# Reading substitutions in an antibody Fv against an HNH domain-containing protein

Target, from Microbacteriaceae: MAGRDKSTKARQFRADMKAIWQAINQACGICGQATIDWDAPPNQPDSFELDHIHPLVRRPDLEFEPSNVRPSHHRCNRSRGAGRPMAVVGETSEAW

Starting Fv: VH: EVQLVESGGGLIQPGGSLRLSCAASGLDVILNYMSWVRQAPGKGLEWVSVISPLGSTDYADSVKGRFTISRDNSKNTLYLQMNSLRAEDTAVYYCARLGLGTSSWGQGTLVTVSS VL: DIQMTQSPSSLSASVGDRVTITCQASQDISDDLNWYQQKPGKAPKLLIYDASRLQTGVPSRFSGSGSGTDFTFTISSLQPEDIATYYCQQDRSDPYTFGQGTRLEIK

Predicted structure:
Amino acid sequence: MAGRDKSTKARQFRADMKAIWQAINQACGICGQATIDWDAPPNQPDSFELDHIHPLVRRPDLEFEPSNVRPSHHRCNRSRGAGRPMAVVGETSEAW
Amino acid sequence: EVQLVESGGGLIQPGGSLRLSCAASGLDVILNYMSWVRQAPGKGLEWVSVISPLGSTDYADSVKGRFTISRDNSKNTLYLQMNSLRAEDTAVYYCARLGLGTSSWGQGTLVTVSS
Amino acid sequence: DIQMTQSPSSLSASVGDRVTITCQASQDISDDLNWYQQKPGKAPKLLIYDASRLQTGVPSRFSGSGSGTDFTFTISSLQPEDIATYYCQQDRSDPYTFGQGTRLEIK
């Protein structure tokens, strides 16, 4: 568990990236659907998660690199972390 | 590879104005916390200003109301507009990406404020 | 504003010596403390971030420790290329203030 100061930096970075992606309704980086519910509480299936393209265990130096992050659905993030196939086919999306 | 290249420094009289530019490559200015840091001759480093990815800005007390940080995303360039310059603003001005475990710096541009 | 006080202001040491520089923050900054090396005519170079984490490509003779208000930077065995001025900097809150610097010279 990171200390209070490290979680403050991580929280600020996450908030900044979320705001940028929300402004353009960025598609989930895992499934490709622009159906992230940016206003949902955490841990809902369509709620926003920040996903590191190169995982932190392999590249801790890229934790706060904007080019190493993408938005994702909570459900897509969970299935990727558990080794499950990405749920791409059959998902409904609302895109701009 | 990140490169930051400052320009626009020079000799100016007190009360004058200058605009510094910082051309960036290898990073996107809009996605990063971008700062100006200055160093008076023979002195230490002084943080001057920052602009966040969302466009919020902050300034050192010594420059508030006189300096304005800004950026042009189409040119991937950071700016520092310096007005009402004083002798104590004489310094090398660095463009930098600071914080969050990263540090990228330009070579600096010299601003001399002298009558 | 958070004031950063470095000690000593200058230091003279021999090649192979262990060198220690300290930095004190005027308030708790947890581990939001960075160490920079600056050689004459050059931009500063980040060596240590988050008080103790070594930046990529930095030799292992450099290290940092501390949290809260008291921080230490160490060169375990001084090399000739380590002649520089060293700065601490807090990045807990704006403005991200620097210490006044420590000039390191070889005897």
């Amino acid at each position: 568990m990171a200390g209070r100061d490290k979680s403050t930096k991580a929280r600020q970075f996450r908030a900044d990236m979320k705001a940028i992606w929300q402004a353009i309704n960025q598609a989930c980086g895992i499934c490709g659907q622009a159906t992230i519910d940016w206003d949902a509480p955490p841990n809902q299936p369509d709620s926003f998660e920040l996903d590191h393209i190169h995982p932190l265990v392999r590249r801790p130096d890229l934790e706060f690199e904007p080019s190493n992050v993408r938005p994702s659905h909570h459900r897509c993030n969970r299935s990727r972390g558990a080794g499950r196939p990405m749920a791409v086919v059959g998902e409904t999306s609302e895109a701009w | 590879e990140v490169q930051l290249v400052e320009s626009g420094g020079g000799l100016i009289q007190p009360g004058g104005s200058l605009r510094l530019s910082c051309a960036a490559s290898g990073l996107d200015v809009i996605l990063n916390y971008m700062s100006w840091v200055r160093q008076a001759p023979g002195k230490g480093l002084e943080w001057v200003s920052v602009i966040s990815p969302l466009g919020s800005t902050d300034y050192a007390d010594s420059v508030k109301g006189r300096f304005t940080i800004s950026r042009d995303n189409s040119k991937n360039t950071l700016y520092l507009q310096m007005n009402s310059l004083r002798a104590e603003d004489t310094a090398v001005y660095y463009c930098a990406r600071l914080g969050l475990g990263t540090s990228s710096w330009g070579q600096g541009t010299l601003v001399t404020v002298s009558s | 504003d958070i004031q950063m006080t470095q000690s000593p202001s200058s230091l003279s040491a021999s090649v192979g010596d262990r060198v220690t520089i300290t930095c004190q923050a005027s308030q708790d900054i947890s581990d939001d403390l960075n160490w920079y090396q600056q050689k004459p005519g050059k931009a500063p170079k980040l060596l240590i971030y988050d008080a103790s984490r070594l930046q990529t490509g930095v030799p292992s003779r450099f290290s940092g420790s501390g949290s809260g208000t008291d921080f230490t930077f160490t060169i375990s065995s001084l090399q000739p290329e380590d002649i520089a001025t060293y700065y601490c900097q807090q990045d807990r809150s704006d403005p991200y203030t620097f210490g006044q610097g420590t000039r390191l010279e070889i005897k």

The site combines a helical face of the target (Lys9, Phe13, Asp16, Ala19, Ile20) with the stretch from Arg59 to Pro66. At the start, VL Asp32, Asp50 and Asp91 form salt bridges with target Lys9, and VH Arg97 pairs with target Glu65. VH Tyr33 hydrogen-bonds to target Asp16, while VH Leu31, Leu54 and Leu100 supply nonpolar contacts.

Every structure and outcome here is computed, not measured in an assay. Each variant is compared with the parent, meaning the best design so far. Numbering is sequential along each chain, not Kabat.

## VH L31I with VL S30K and D31L

Compared with the parent, this variant gives looser predicted binding. VH Leu31 rests against target Pro66, and isoleucine moves its branch nearer the backbone. VL Ser30 has no steady contact, and VL D31L removes a charge near target Asp5, which looks helpful on paper. The variant cannot be placed reliably, so the cause is unclear.

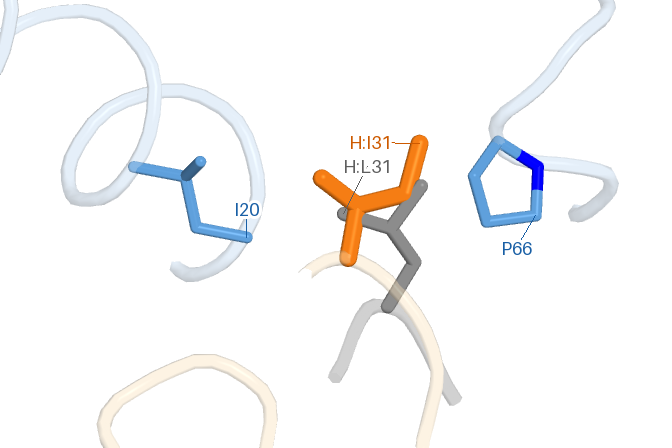
VH L31I near target Ile20 and Pro66, with the old side chain gray, the new one orange and target residues blue. Throughout, dashed lines are the polar contacts of just the one model drawn; the discussion ignores those that don't recur across predictions.

## VH L31W, Y33N and L100I

With these in place, the Fv is predicted to bind worse. Tryptophan adds bulk by target Pro66, asparagine may be too short to reach target Asp16, and isoleucine reshapes the contact with target Lys9, Phe13 and Phe64. No dependable pose emerges to separate these possibilities.

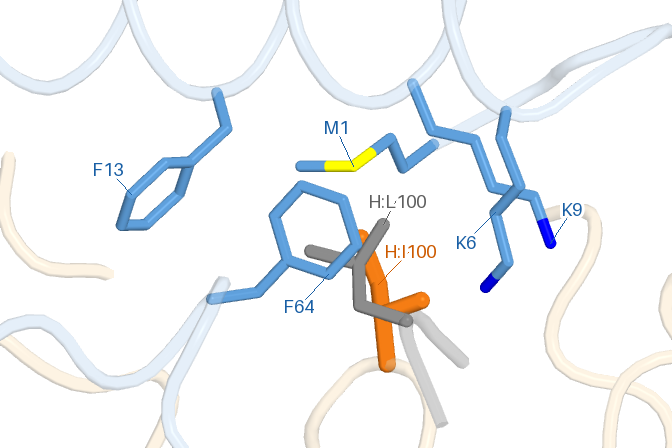
VH L100I with target Lys9, Phe13 and Phe64.

## VH L31W, Y33H and L100M

Introduced into the parent, these produce a loss in predicted binding. Histidine keeps a ring at VH 33 but lacks tyrosine's reach toward target Asp16, and methionine is a more flexible partner for target Phe13 and Phe64. The pose is again uncertain, and the shared L31W could contribute to both losses.

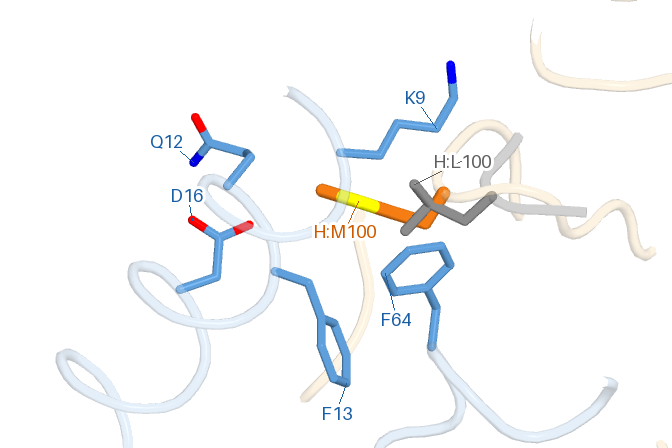
VH L100M with target Lys9, Phe13 and Phe64.

## VH Y33H with VL D32Y and R53D

This combination seems to hurt predicted binding. VL D32Y removes a carboxylate paired with target Lys9, while VH Y33H again alters the partner of target Asp16. VL Arg53 has no steady contact to lose. The missing salt bridge is a reasonable suspect, though the new geometry is unresolved.

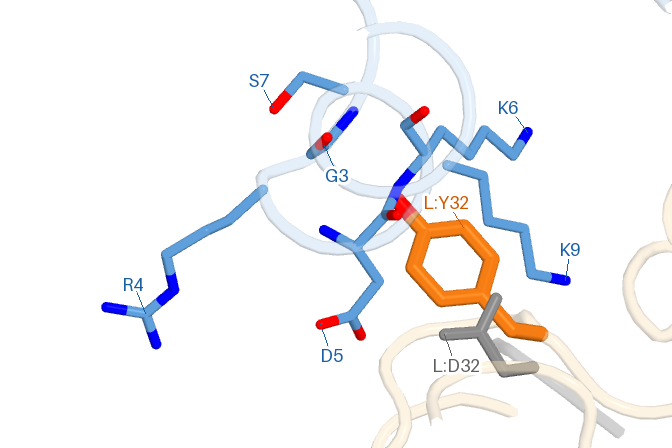
VL D32Y, overlaid on the parent's pose, near target Asp5, Ser7 and Lys9.

## VH L31I, P53L and R97H

Predicted binding is impaired. Histidine is shorter than VH Arg97 and mostly neutral, so it probably cannot keep the salt bridge to target Glu65. VH Pro53 only grazes target Asp16 and Ile20, but replacing it may loosen CDR-H2, and L31I again alters the Pro66 contact. No clear pose confirms any of this.

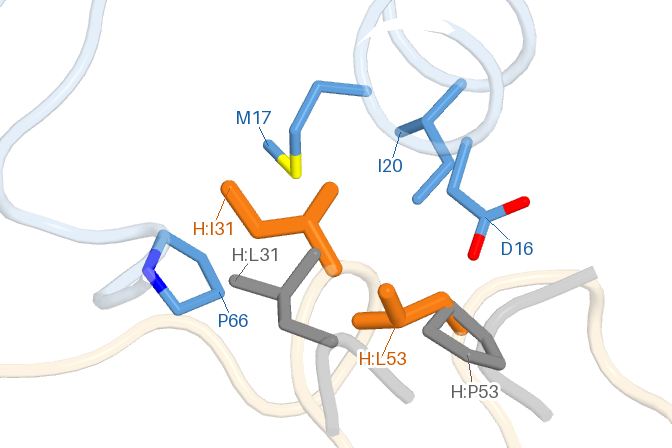
VH P53L and L31I near target Asp16, Ile20 and Pro66.

## VH G101N with VL Y49F and R92Y

For this variant, predicted binding strength grows greatly. Where VH Gly101 had no steady contact, asparagine hydrogen-bonds to target Lys9, and VH Tyr33 gains packing and a hydrogen bond with target Gln12. VL Tyr92 lightly brushes target Arg4 and Asp5; losing the arginine may suit this basic stretch. VL 49 makes no steady contact either way. The credit is shared, and all three substitutions enter the parent.

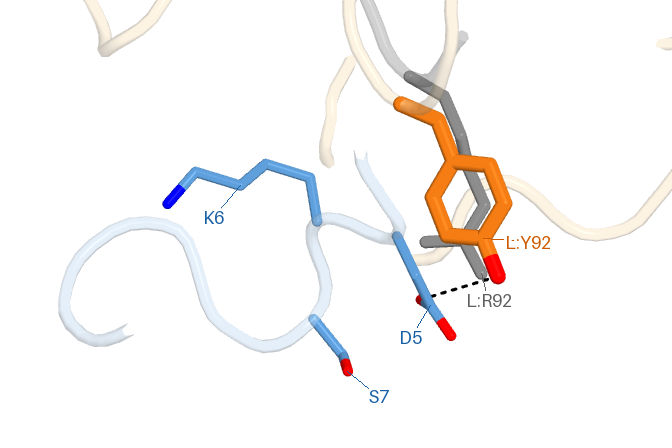
VL R92Y beside target Asp5, Lys6 and Ser7.

## VH N32D and D58E with VL Y96N

Against the new parent, these give much looser predicted binding and no trustworthy pose. VH Asn32 only skims target Pro66, and neither VH Asp58 nor VL Tyr96 steadily touches the target. The contacts do not explain the loss.

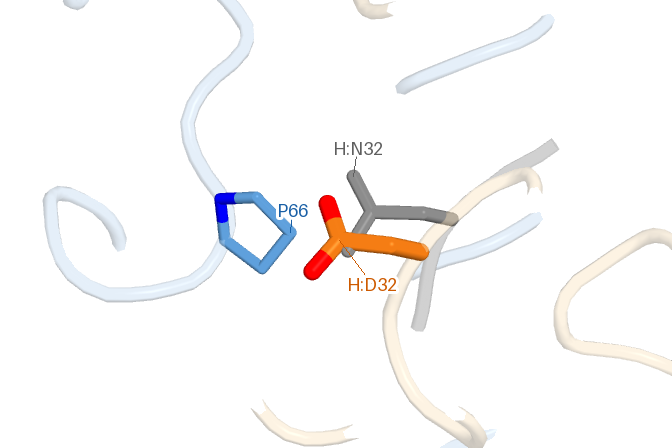
VH N32D near target Pro66.

## VH S56T with VL D91Y and Y92R

This Fv is expected to bind far worse. VL Asp91 makes a salt bridge with target Lys9 and a backbone hydrogen bond to target Arg4. Removing its charge while restoring arginine next door plausibly makes CDR-L3 too positive for the site. VH Ser56 has no steady contact, and the variant's placement is uncertain.

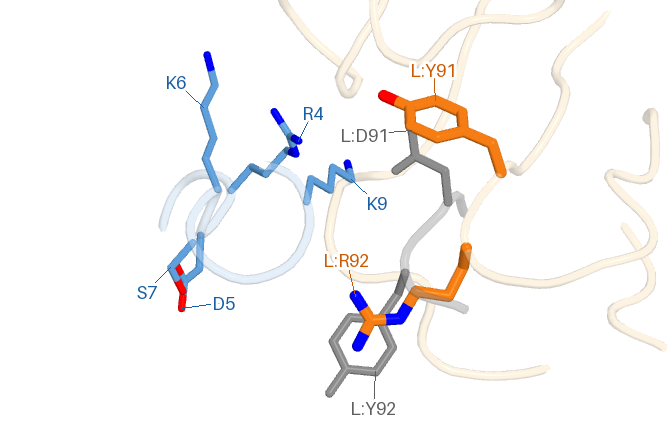
VL Y92R and D91Y near target Arg4, Asp5 and Lys9.

## VH G99S with VL D50E and Y96L

These produce a large loss in predicted binding. Glutamate keeps the charge of VL Asp50, but its extra methylene may misplace the salt bridge to target Lys9. VH Gly99 and VL Tyr96 lack steady contacts, though they could support loop shape. Without a reliable pose, both explanations remain inferences.

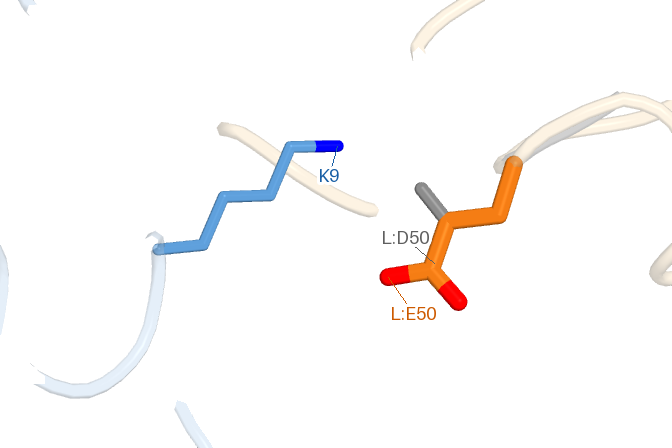
VL D50E, overlaid on the parent's pose, with target Lys9.

## VH Y33S and S56L with VL D32E

This set seems to hurt predicted binding badly, leaving the pose undetermined. Serine is unlikely to replace the packing and hydrogen bonds of VH Tyr33 at target Gln12 and Asp16. VL D32E lengthens another partner of target Lys9, while VH S56L alters a position with no steady contact.

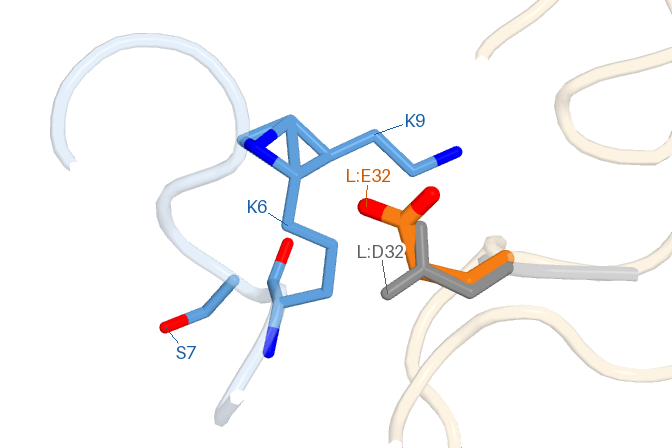
VL D32E, overlaid on the parent's pose, with target Lys6, Ser7 and Lys9.

## VH L31R and L100I with VL S93E

Predicted binding is severely impaired. Arginine brings charge to the nonpolar patch of target Ile20 and Pro66, probably a poor match. VH L100I again changes the side chain facing target Phe13 and Phe64, and VL Ser93 has no steady contact. No convincing pose shows which matters.

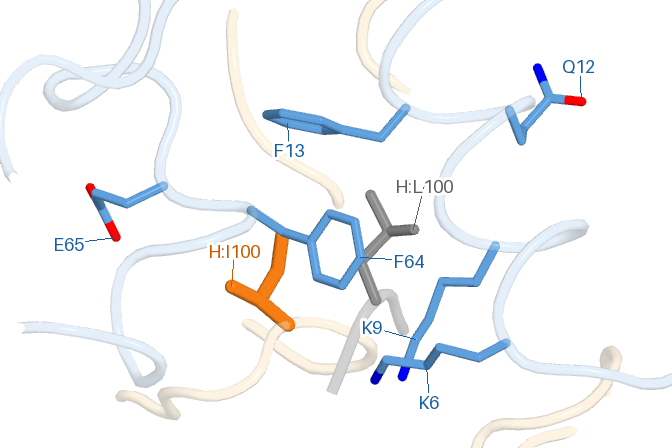
VH L100I with target Lys9, Phe13 and Phe64.

## VH L54I and L100A with VL D94Q

Here predicted binding strength grows, and the pose shifts. VH Ala100 gives up leucine's packing on target Lys9, Phe13 and Phe64, keeping only light contact with Asp61 and Phe64. VH Asn101 now hydrogen-bonds to the backbone of target Pro60 and lies against Asp61 and Phe64.

VH 54 moves from target Ala19 and Ile20 to Asp16, VL 94 trades a glancing contact with target Met1 for one with Gln12, and VH Tyr33 loses a hydrogen bond to Gln12. Alanine may permit a reseating that isoleucine and methionine do not, but it is never tested alone. All three are carried forward.

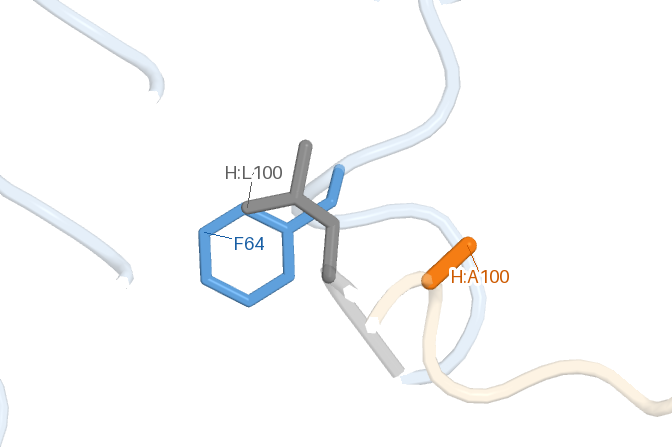
VH L100A near target Phe64, with the old Fv overlaid on the new pose.

## VH L31V and R97K with VL D50E

Compared with the updated parent, these give much looser predicted binding. VH Val31 keeps target Pro66 but loses Ile20. VL Glu50 loses aspartate's salt bridges to target Arg4 and Lys9 while staying near the like-charged Glu63. VH Lys97 still pairs with target Glu65, and VH Thr102 gains a hydrogen bond to it, so the other two substitutions are the likelier causes.

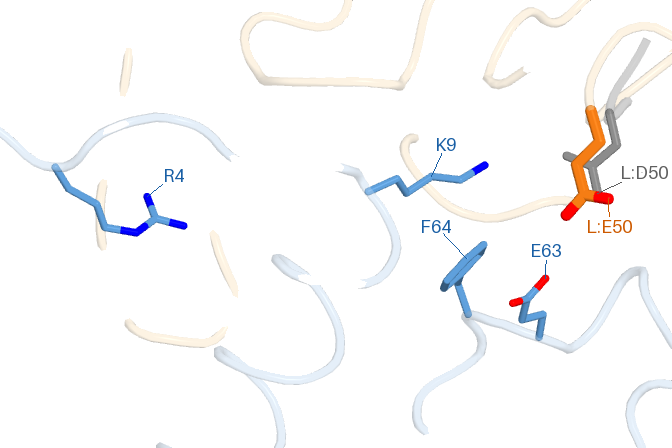
VL D50E with target Arg4, Lys9 and Glu63.

## VH Y33W with VL F49L and Y92W

With these, the Fv is predicted to bind far worse. All three positions now touch the target: VH Tyr33 at Gln12 and Asp16, VL Phe49 at Pro60 and Asp61, and VL Tyr92 at Ser7 and, through the backbone, Lys9. Tryptophans may crowd their sites and leucine covers less surface, but the pose is too uncertain to tell.

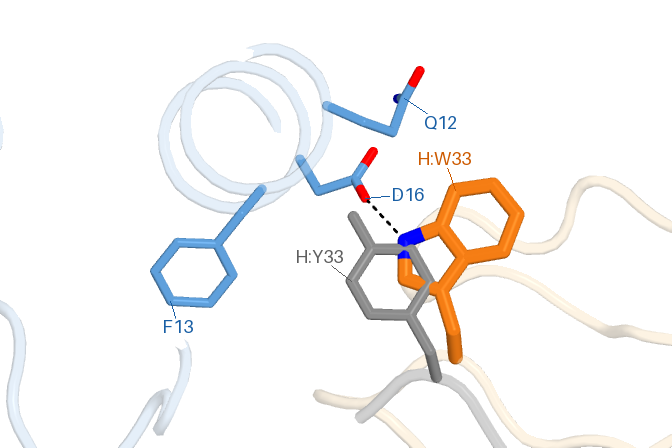
VH Y33W with target Gln12, Phe13 and Asp16.

## VH R97K and G99K with VL S93G

These produce a steep loss in predicted binding, with no settled pose. VH Gly99 sits close to target Lys9 and Phe64, so lysine may add crowding and repulsion. VL S93G removes a side chain resting on target Thr8. R97K kept its salt bridge to target Glu65 earlier, making it a weaker suspect.

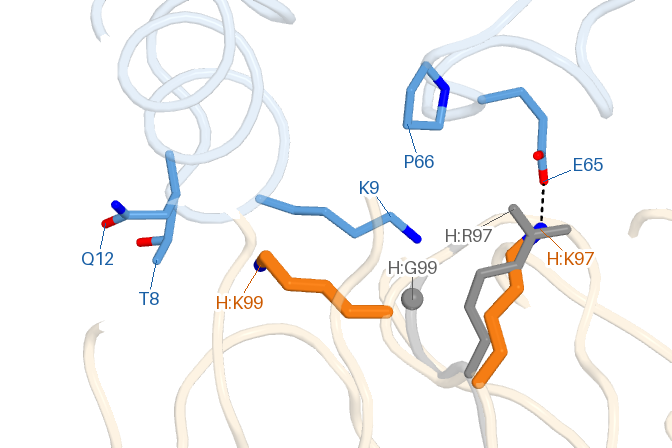
VH G99K and R97K near target Lys9, Gln12 and Glu65.

## VH I30S with VL T56R and P95S

This combination seems to help predicted binding. VL Thr56 only grazes target Asp61, whereas arginine lies against both Asp61 and Arg59. The added contact may outweigh the like charge of Arg59. VH 30 and VL 95 have no steady contacts before or after, though indirect effects are possible, and VH Tyr33 loses its packing on target Asp16. All three are kept.

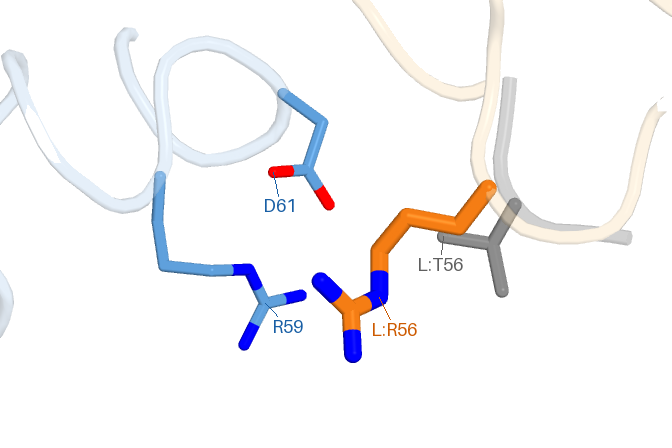
VL T56R with target Arg59 and Asp61.

## The best design and what this target wants

Best design overall: VH: EVQLVESGGGLIQPGGSLRLSCAASGLDVSLNYMSWVRQAPGKGLEWVSVISPIGSTDYADSVKGRFTISRDNSKNTLYLQMNSLRAEDTAVYYCARLGANTSSWGQGTLVTVSS VL: DIQMTQSPSSLSASVGDRVTITCQASQDISDDLNWYQQKPGKAPKLLIFDASRLQRGVPSRFSGSGSGTDFTFTISSLQPEDIATYYCQQDYSQSYTFGQGTRLEIK

It carries VH I30S, L54I, L100A and G101N with VL Y49F, T56R, R92Y, D94Q and P95S. Its modelled interface is well defined, and its predicted binding is far better than the starting Fv's.

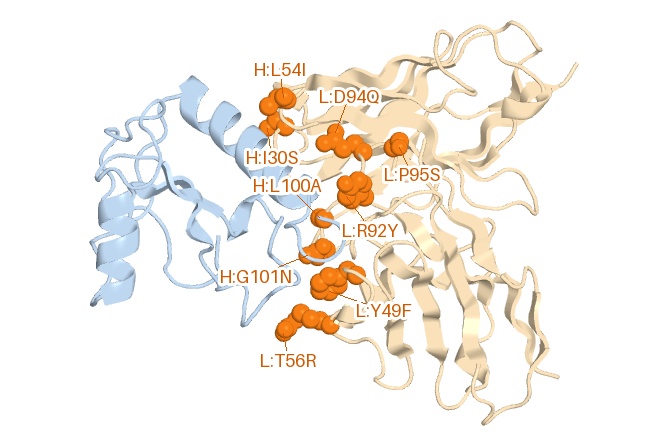
The final complex, with the target pale blue, the Fv pale orange and side chains that differ from the start as orange spheres.

The predictions favor short acidic side chains around target Lys9, supplied by VL Asp32, Asp50 and Asp91. They also favor VH Tyr33 as a hydrogen-bond donor to target Asp16, a positive VH 97 opposite target Glu65, and aliphatic VH Leu31 and Ile54 by target Ile20. The target loop from Arg59 to Phe64 suits a small VH 100 followed by Asn101, with VL Phe49 and Arg56 adding surface. VL Tyr92 covers target Thr8.

Although no substitution is tested alone, the predictions argue against lengthening or removing those aspartates, replacing VH Tyr33 or Leu31, and adding positive charge near target Lys9.